The target is a Nudix hydrolase domain-containing protein from Pseudomonadota.

Target sequence: MPAPALRPGCAALAVMVRGDRVLLVRRANPPDAGLWGFPGGRIEWGETAASAAARELAEETGIQGTPGAVLPVIEAMDRAADGTVRHHYLMVPVLCRWLAGEGAPADDALEVGWFTAGDLETVATQLSDCVAEVAGLAFQAAHAD

Starting antibody Fv, numbered sequentially along each chain: VH: QVQLQESGPGLVKPSETLSLTCTVSGFSVKFLALHWVRQAPGKGLEWLGVIYTDRQTVYNTPFTSRLTISVDTSKNQFSLKLSSVTAADTAVYYCARLGRKGRSHWGQGTLVTVSS VL: EIVLTQSPDFQSVTPKEKVTITCRASQSVDSFLHWYQQKPDQSPKLLIKHASTLISGIPSRFSGSGSGTDFTLTINSLEAEDAATYYCQQILDYPRTFGQGTKLEIK

This is the structural model for those sequences.
Amino acid sequence: MPAPALRPGCAALAVMVRGDRVLLVRRANPPDAGLWGFPGGRIEWGETAASAAARELAEETGIQGTPGAVLPVIEAMDRAADGTVRHHYLMVPVLCRWLAGEGAPADDALEVGWFTAGDLETVATQLSDCVAEVAGLAFQAAHAD
Amino acid sequence: QVQLQESGPGLVKPSETLSLTCTVSGFSVKFLALHWVRQAPGKGLEWLGVIYTDRQTVYNTPFTSRLTISVDTSKNQFSLKLSSVTAADTAVYYCARLGRKGRSHWGQGTLVTVSS
Amino acid sequence: EIVLTQSPDFQSVTPKEKVTITCRASQSVDSFLHWYQQKPDQSPKLLIKHASTLISGIPSRFSGSGSGTDFTLTINSLEAEDAATYYCQQILDYPRTFGQGTKLEIK
């Protein structure tokens, strides 16, 4: 492993609740190819988590969303059978308020979809790790308004 | 879908400020991170900097004292200003959307010549 | 900053030949490397993302390989329209940097 790859990465997630649904994208690329997860990606040098969330939302779905509150940070860690850490990310979920756009998959996403809490239970095995947990927090935050 | 177009004066005198505009259509600048890249005649590509959706900027080190990248959301435009220009700043200037995930949109480029 | 060195700087090639262009990074960029094609008086056009993923709409004669510090762009059966300058770009870190370019001409 190159020395620079021995630190956790930082990513932002765009967490959008619209009505009773959250926005998810189906991933084209590893590690979660074929699974549904929140729009998102690596925070670039000099970029805030809020800016990264809004940017990734637009890039992956074409949807414009205004970033707001940050939800609890999620640790994503993947280990090989021999205990070697293959991927380690700190992910910052950022609530995004819908402003414009209906959603269309971009280059890195196969599909865009809107999921109710019930939908998420039905497709639980097709979700990336922590999606159900973050969605639950997002629904709670939306209802507390 | 997203279209970018550079505009500005084609000729700038030495020691003056080069000023360019990147007009965006098909998408709001509020949600774009926008890069500026230039190419001197017959030379390679040189990254100048980026502006993020929260208006924070990162500039390439040689340009930190002379370069300003900004955004005007009411006009849906980005701007580049490069002060104290010399003949070495003669180049085609591009605005571009350069995503880590491979999304790539470039303007057509505009030539700026620095000459007396 | 990460320096990218391409080889060769220039190559005169015959149609239908296989062409190989290399890009070497001064430090590992993992797979965070793009390849662009630029024709005279045009903006760069993205061909390959992340070292090996072909962009939609790019002819299948183009391919990319490599990771870490050593990368290769291959054109398996060169066509006349492929005469252009080719650039690699690393997207791991700032400043974003490009290779110096490889110009291909038709014999």

All structures and outcomes here are computed predictions, and none has been confirmed by experiment.

## Trial 1: Heavy-chain Phe27 and Tyr52

For heavy-chain p.Phe27Tyr + p.Tyr52Asn, the computed result is weaker binding. In the starting baseline, Phe27 of CDR-H1 rests against target Ala58, Gly62 and Gln64. Tyr52 of CDR-H2 lies along the target's Glu44–Glu47 loop and hydrogen-bonds to the Trp45 backbone. The variant cannot be placed reliably. Losing the ring at 52 is a plausible cause, but the two mutations are not separated.

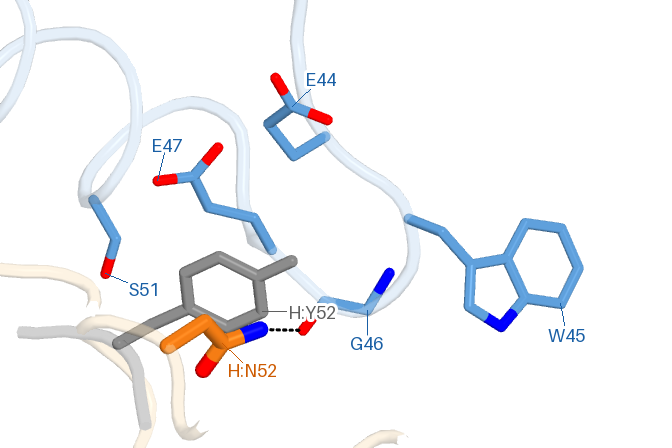
Heavy-chain p.Tyr52Asn, with the old side chain gray, the new one orange, and target Glu44–Glu47 and Ser51 blue. In every panel, a dashed line is a polar contact in that particular model; the text goes by what most predictions agree on, which may be fewer bonds.

## Trial 2: Heavy-chain Arg100

Our model suggests that heavy-chain p.Arg100Lys leaves recognition about the same. Either side chain at this CDR-H3 position forms a salt bridge with target Glu44 while sitting near the like-charged target Arg42. Lysine gives up packing against Arg42, which gains a hydrogen bond to the light-chain Ile91 backbone but also comes close to light-chain Arg96. These changes seem to cancel, and the baseline keeps arginine.

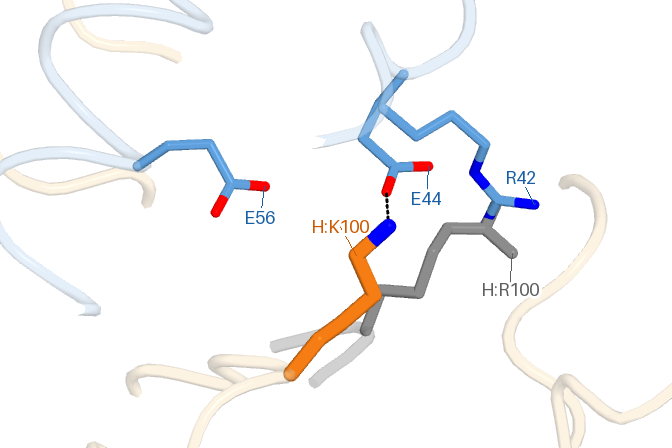
Heavy-chain p.Arg100Lys beside target Arg42, Glu44 and Glu56.

## Trial 3: Heavy-chain Tyr52 and Asp54

The bottom line on heavy-chain p.Tyr52Lys + p.Asp54Asn is far poorer predicted binding. Asp54, also in CDR-H2, normally hydrogen-bonds to target Thr48 and touches Ser51, so this pair alters two neighbouring footholds. No dependable pose emerges. Lysine might look suited to target Glu44 and Glu47, but any attraction apparently fails to make up for what is lost.

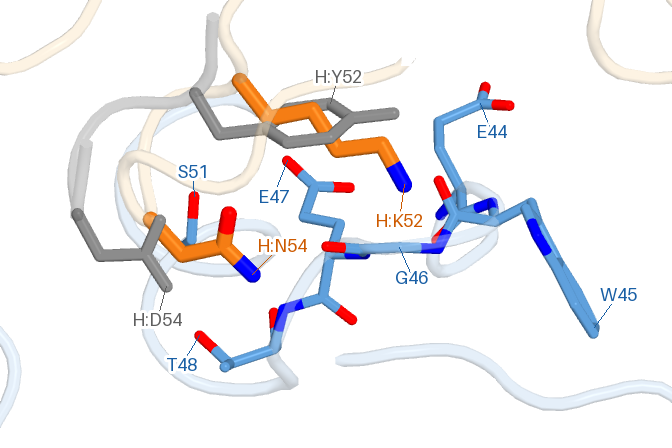
Heavy-chain p.Tyr52Lys + p.Asp54Asn laid onto the earlier design's pose, with target Glu44–Thr48 and Ser51.

## Trial 4: Heavy-chain Phe27 and Asp54

The predicted consequence of heavy-chain p.Phe27Tyr + p.Asp54Ser is greatly weakened binding. One mutation adds a hydroxyl to the ring beside target Ala58, and the other shortens the side chain that bonds to target Thr48. Either could be costly, and the modelled complex is too uncertain to say which.

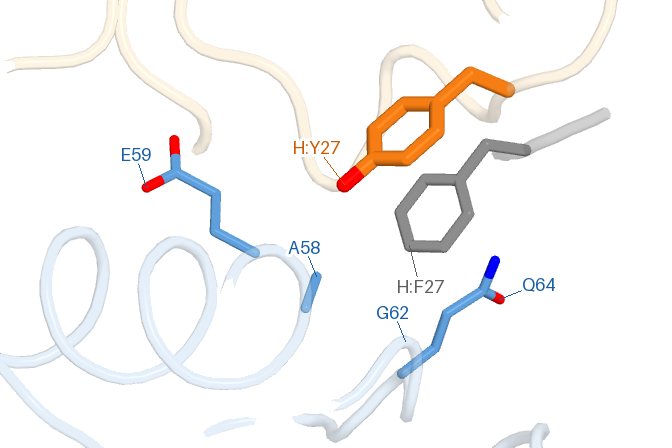
Heavy-chain p.Phe27Tyr with target Ala58, Glu59, Gly62 and Gln64.

## Trial 5: Heavy-chain Ser28 and light-chain Tyr94

Heavy-chain p.Ser28Asn + light-chain p.Tyr94Trp is computed to bind much more weakly. Ser28 of CDR-H1 only grazes target Gln64, whereas Tyr94 of CDR-L3 sits against target Glu44 and Trp45. The larger indole may not fit there, although with two mutations and no trustworthy pose that is conjecture. The starting design remains the baseline.

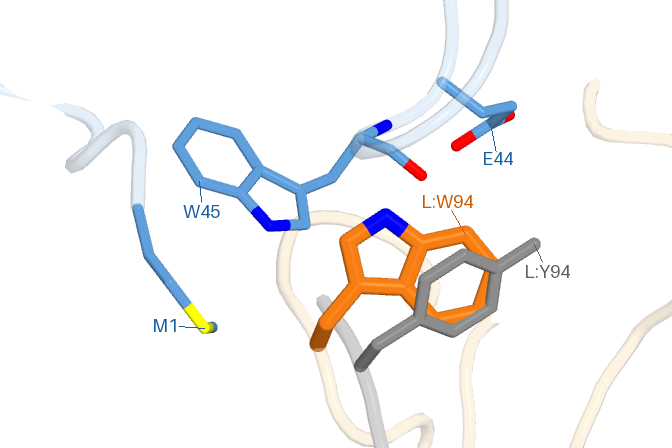
Light-chain p.Tyr94Trp near target Met1, Glu44 and Trp45.

## Trial 6: Heavy-chain Thr53

Our model suggests that heavy-chain p.Thr53Pro enhances recognition. Threonine hydrogen-bonds to Ser51 of the target helix through both backbone and side chain, while proline simply packs there. Next door, heavy-chain Asp54 now bonds to Ser51 through its own backbone, and adds packing on target Thr48 and a bond to that residue's backbone. Proline probably holds CDR-H2 in a shape that presents Asp54 better. It joins the baseline.

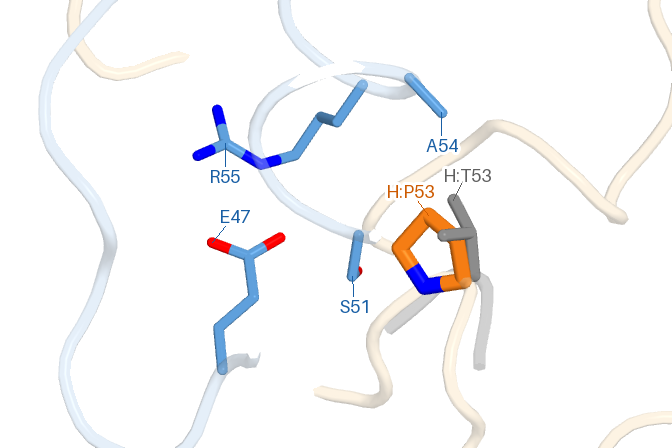
Heavy-chain p.Thr53Pro with target Glu47, Ser51, Ala54 and Arg55.

## Trial 7: Heavy-chain Tyr52 and Arg97

For heavy-chain p.Tyr52Lys + p.Arg97Glu, the prediction comes down to far poorer binding. The ring on the target's Glu44–Glu47 loop is removed again. Arg97 of CDR-H3 only brushes target Ala58 and Glu59, but reversing its charge could repel that glutamate. There is no reliable pose to distinguish these explanations, and neither mutation is kept.

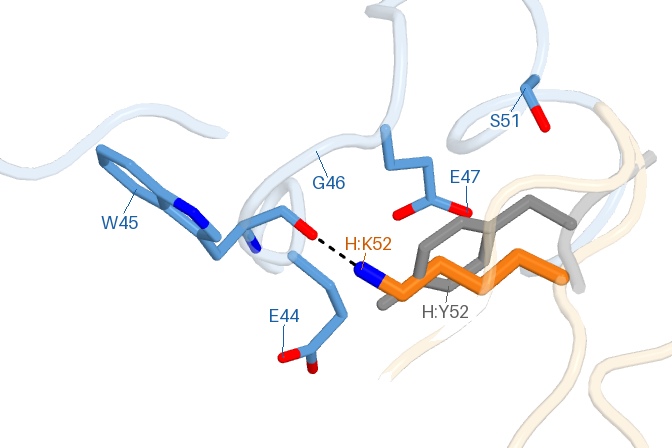
Heavy-chain p.Tyr52Lys beside target Glu44–Glu47 and Ser51.

## Trial 8: Heavy-chain Asp54

Heavy-chain p.Asp54Thr results in greatly weakened predicted binding. This single mutation disturbs the residue at the centre of the hydrogen bonds to target Thr48 and Ser51, and the model no longer settles on a pose. Threonine can hydrogen-bond too, but its branched, neutral side chain presumably cannot reproduce the carboxylate's geometry. Asp54 stays.

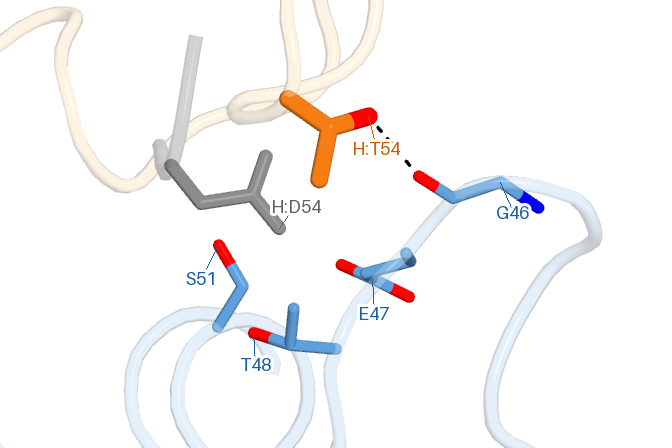
Heavy-chain p.Asp54Thr with target Gly46, Glu47, Thr48 and Ser51.

## Trial 9: Heavy-chain Asp54 revisited

Computed binding for heavy-chain p.Asp54Ser is much weaker, again without a dependable pose. Serine is small and unbranched, so crowding by threonine cannot be the whole story. The site at target Thr48 more likely needs aspartate's reach, its charge or both, which also fits the earlier pair containing asparagine. The baseline is unchanged.

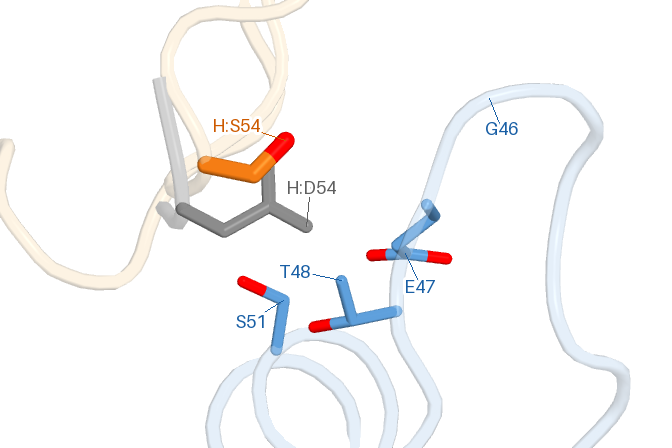
Heavy-chain p.Asp54Ser with target Gly46, Glu47, Thr48 and Ser51.

## Trial 10: Light-chain Leu92

Our model suggests that light-chain p.Leu92Asp improves recognition. This CDR-L3 leucine has no consistent contact with the target. Aspartate forms a salt bridge to Arg42, on a target strand, and hydrogen-bonds to it through the backbone. Because Arg42 lies near heavy-chain Arg100, the acid may also ease repulsion between them. The mutation is carried forward.

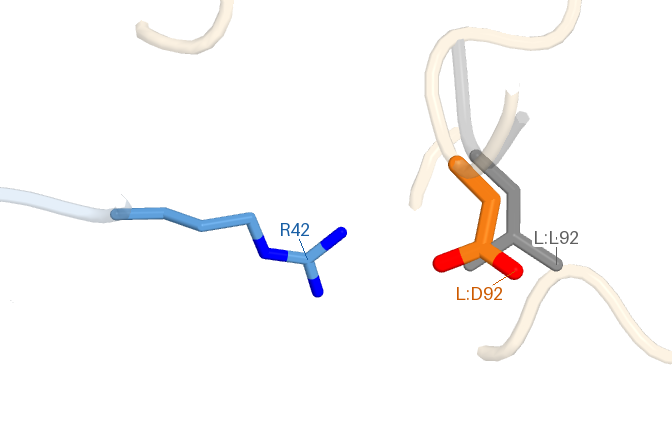
Light-chain p.Leu92Asp beside target Arg42.

## Trial 11: Heavy-chain Gly99 and Gly102

The upshot of heavy-chain p.Gly99Pro + p.Gly102Ile is improved predicted binding. These CDR-H3 glycines offer the target almost no contact. Pro99 now meets Glu59 on the target helix, and Ile102 spans target Glu59 and Asp107. Heavy-chain Arg103 leaves Glu59 and bonds to Asp107 through its backbone. Added surface and a stiffer loop could both help, though neither mutation is tested alone. Both enter the baseline.

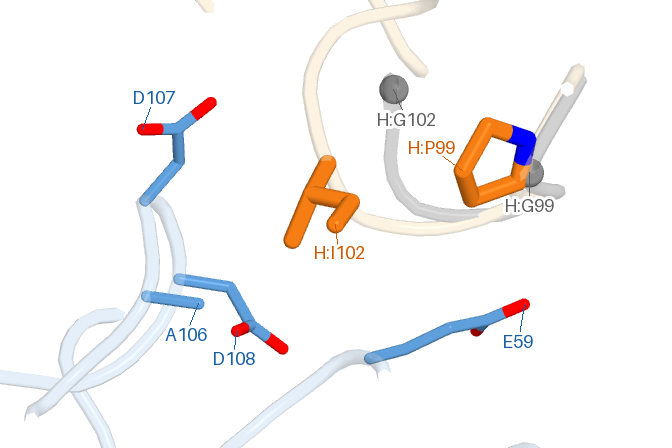
Heavy-chain p.Gly99Pro + p.Gly102Ile with target Glu59 and Ala106–Asp108.

## Trial 12: Heavy-chain Arg103 and light-chain Tyr94

The modelled consequence of heavy-chain p.Arg103Phe + light-chain p.Tyr94Thr is roughly preserved binding. Position 103 trades its salt bridge and backbone bond to target Asp107 for packing there and a backbone bond to Asp108. Position 94 trades packing on target Trp45 for a hydrogen bond to Glu44. Other contacts lapse, including the salt bridge from heavy-chain Arg100 to Glu44. Gains and losses may balance, and the baseline stands.

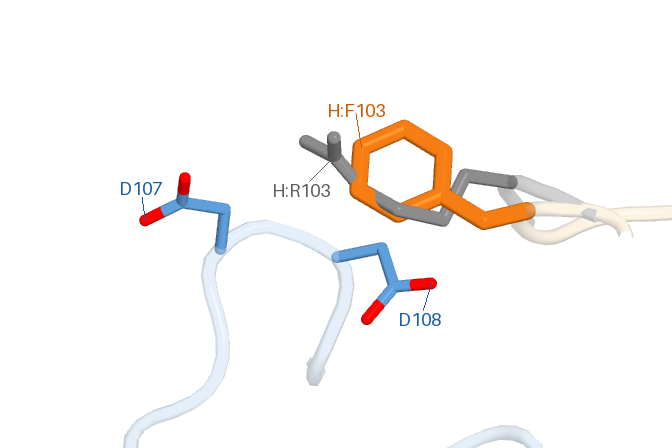
Heavy-chain p.Arg103Phe beside target Asp107 and Asp108.

## Trial 13: Heavy-chain Ile102 and light-chain Tyr94

Heavy-chain p.Ile102Thr + light-chain p.Tyr94Arg gives weaker computed binding. Where isoleucine sits firmly on target Glu59 and Asp107, the smaller threonine only skims Glu59, Ala106 and Asp108. Arg94 still touches target Trp45, but heavy-chain Val58 no longer does. Looser packing at either site could explain the result, and the pair is dropped.

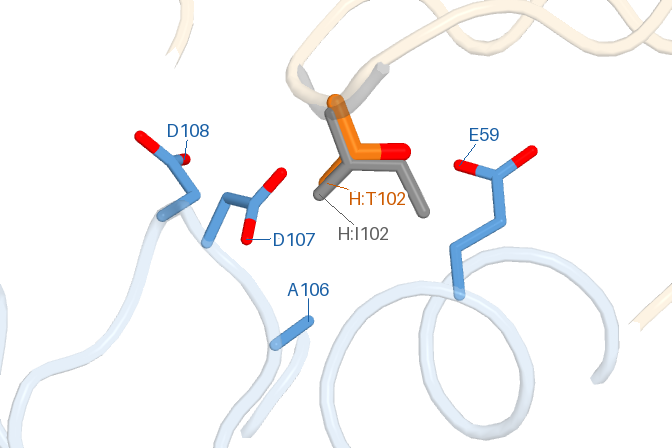
Heavy-chain p.Ile102Thr with target Glu59 and Ala106–Asp108.

## Trial 14: Heavy-chain Tyr52 and light-chain Lys49

Our model suggests that heavy-chain p.Tyr52Arg + light-chain p.Lys49Asn severely hinders recognition. Arg52 keeps the bond to the target Trp45 backbone and the contact with Glu47, but loses packing on Glu44 and Gly46. Heavy-chain Pro53 also comes off target Ser51, and Asp54 loses its bond to the target Thr48 backbone. In the light-chain framework, position 49 swaps a marginal contact with target Asp108 for a hydrogen bond to Asn29. The loosening of CDR-H2 plausibly outweighs that gain, and neither mutation is retained.

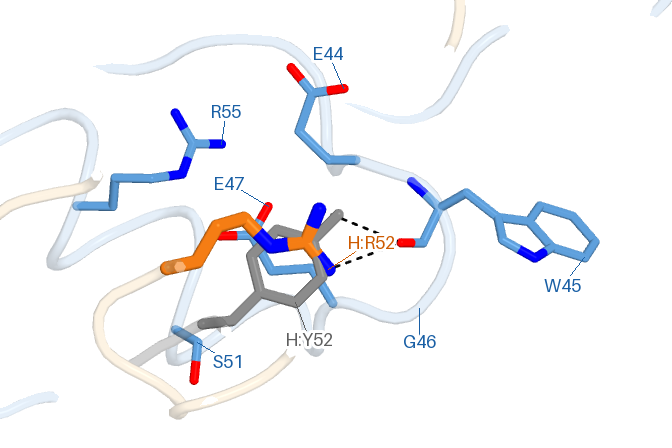
Heavy-chain p.Tyr52Arg with target Glu44–Glu47, Ser51 and Arg55.

## Trial 15: Heavy-chain Leu32 and light-chain Phe32

The bottom line on heavy-chain p.Leu32Gln + light-chain p.Phe32Asp is improved predicted binding. In CDR-L1, aspartate replaces ring packing on target Arg42 with a salt bridge. In CDR-H1, glutamine lightly touches target Arg55, Ala58 and Glu59, where leucine has no lasting contact. Heavy-chain Phe31 and Ile102 extend their packing, while Phe27 loses its own. The new charge pair is an appealing explanation, but it is not isolated. Both mutations are kept.

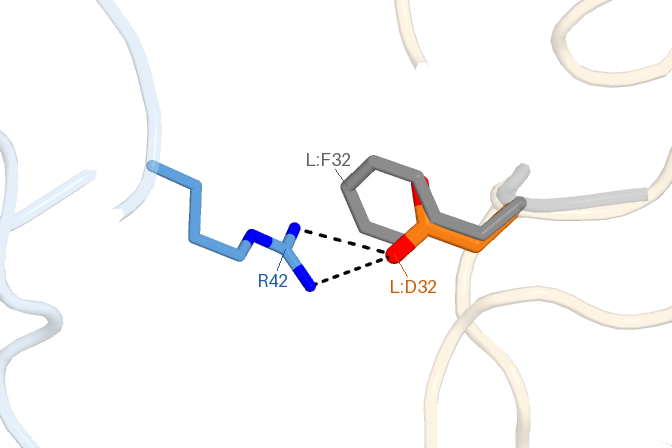
Light-chain p.Phe32Asp beside target Arg42.

## The resulting design

The best design carries heavy-chain p.Leu32Gln + p.Thr53Pro + p.Gly99Pro + p.Gly102Ile and light-chain p.Phe32Asp + p.Leu92Asp. It is predicted to bind far better than the start, with a confidently modelled interface.

Final sequence: VH: QVQLQESGPGLVKPSETLSLTCTVSGFSVKFQALHWVRQAPGKGLEWLGVIYPDRQTVYNTPFTSRLTISVDTSKNQFSLKLSSVTAADTAVYYCARLPRKIRSHWGQGTLVTVSS VL: EIVLTQSPDFQSVTPKEKVTITCRASQSVDSDLHWYQQKPDQSPKLLIKHASTLISGIPSRFSGSGSGTDFTLTINSLEAEDAATYYCQQIDDYPRTFGQGTKLEIK

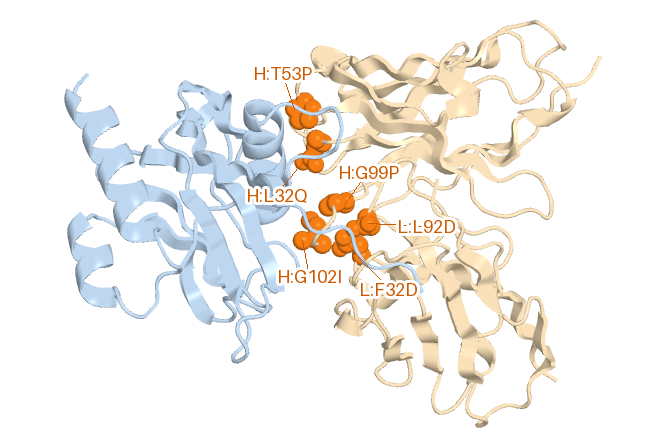
The whole final complex, with the target pale blue, the binder pale orange and side chains that differ from the start as orange spheres.

## What the target wants

Along the target's Glu44–Ser51 stretch, the predictions favor a ring at heavy-chain 52, proline at 53 and aspartate at 54. Single mutations support the last two, whereas the case for Tyr52 rests on paired mutations.

They also favor matching charge locally. Light-chain aspartates at 32 and 92 each pair with target Arg42 when introduced, although only Asp32 shows that bridge in the final model. The target's acids take basic partners: heavy-chain Arg100 and light-chain Arg96 for Glu44, heavy-chain Lys101 for Glu56 and Glu60, and light-chain Lys49 for Asp108. Lysine serves about equally at 100, while 96 and 101 are untested.

Across target Glu59 and the Ala106–Asp108 loop, heavy-chain Pro99 and Ile102 together are preferred to glycines. Heavy-chain Phe31, never varied, supplies aromatic packing around target Gln64 and Leu99. Heavy-chain 103 and light-chain 94 tolerate at least one joint replacement.

The predictions argue most directly against serine or threonine at heavy-chain 54. On the less certain evidence of pairs, they also discourage replacing heavy-chain Tyr52, even with a base aimed at the nearby glutamates, shrinking heavy-chain Ile102, or putting tryptophan or arginine at light-chain 94.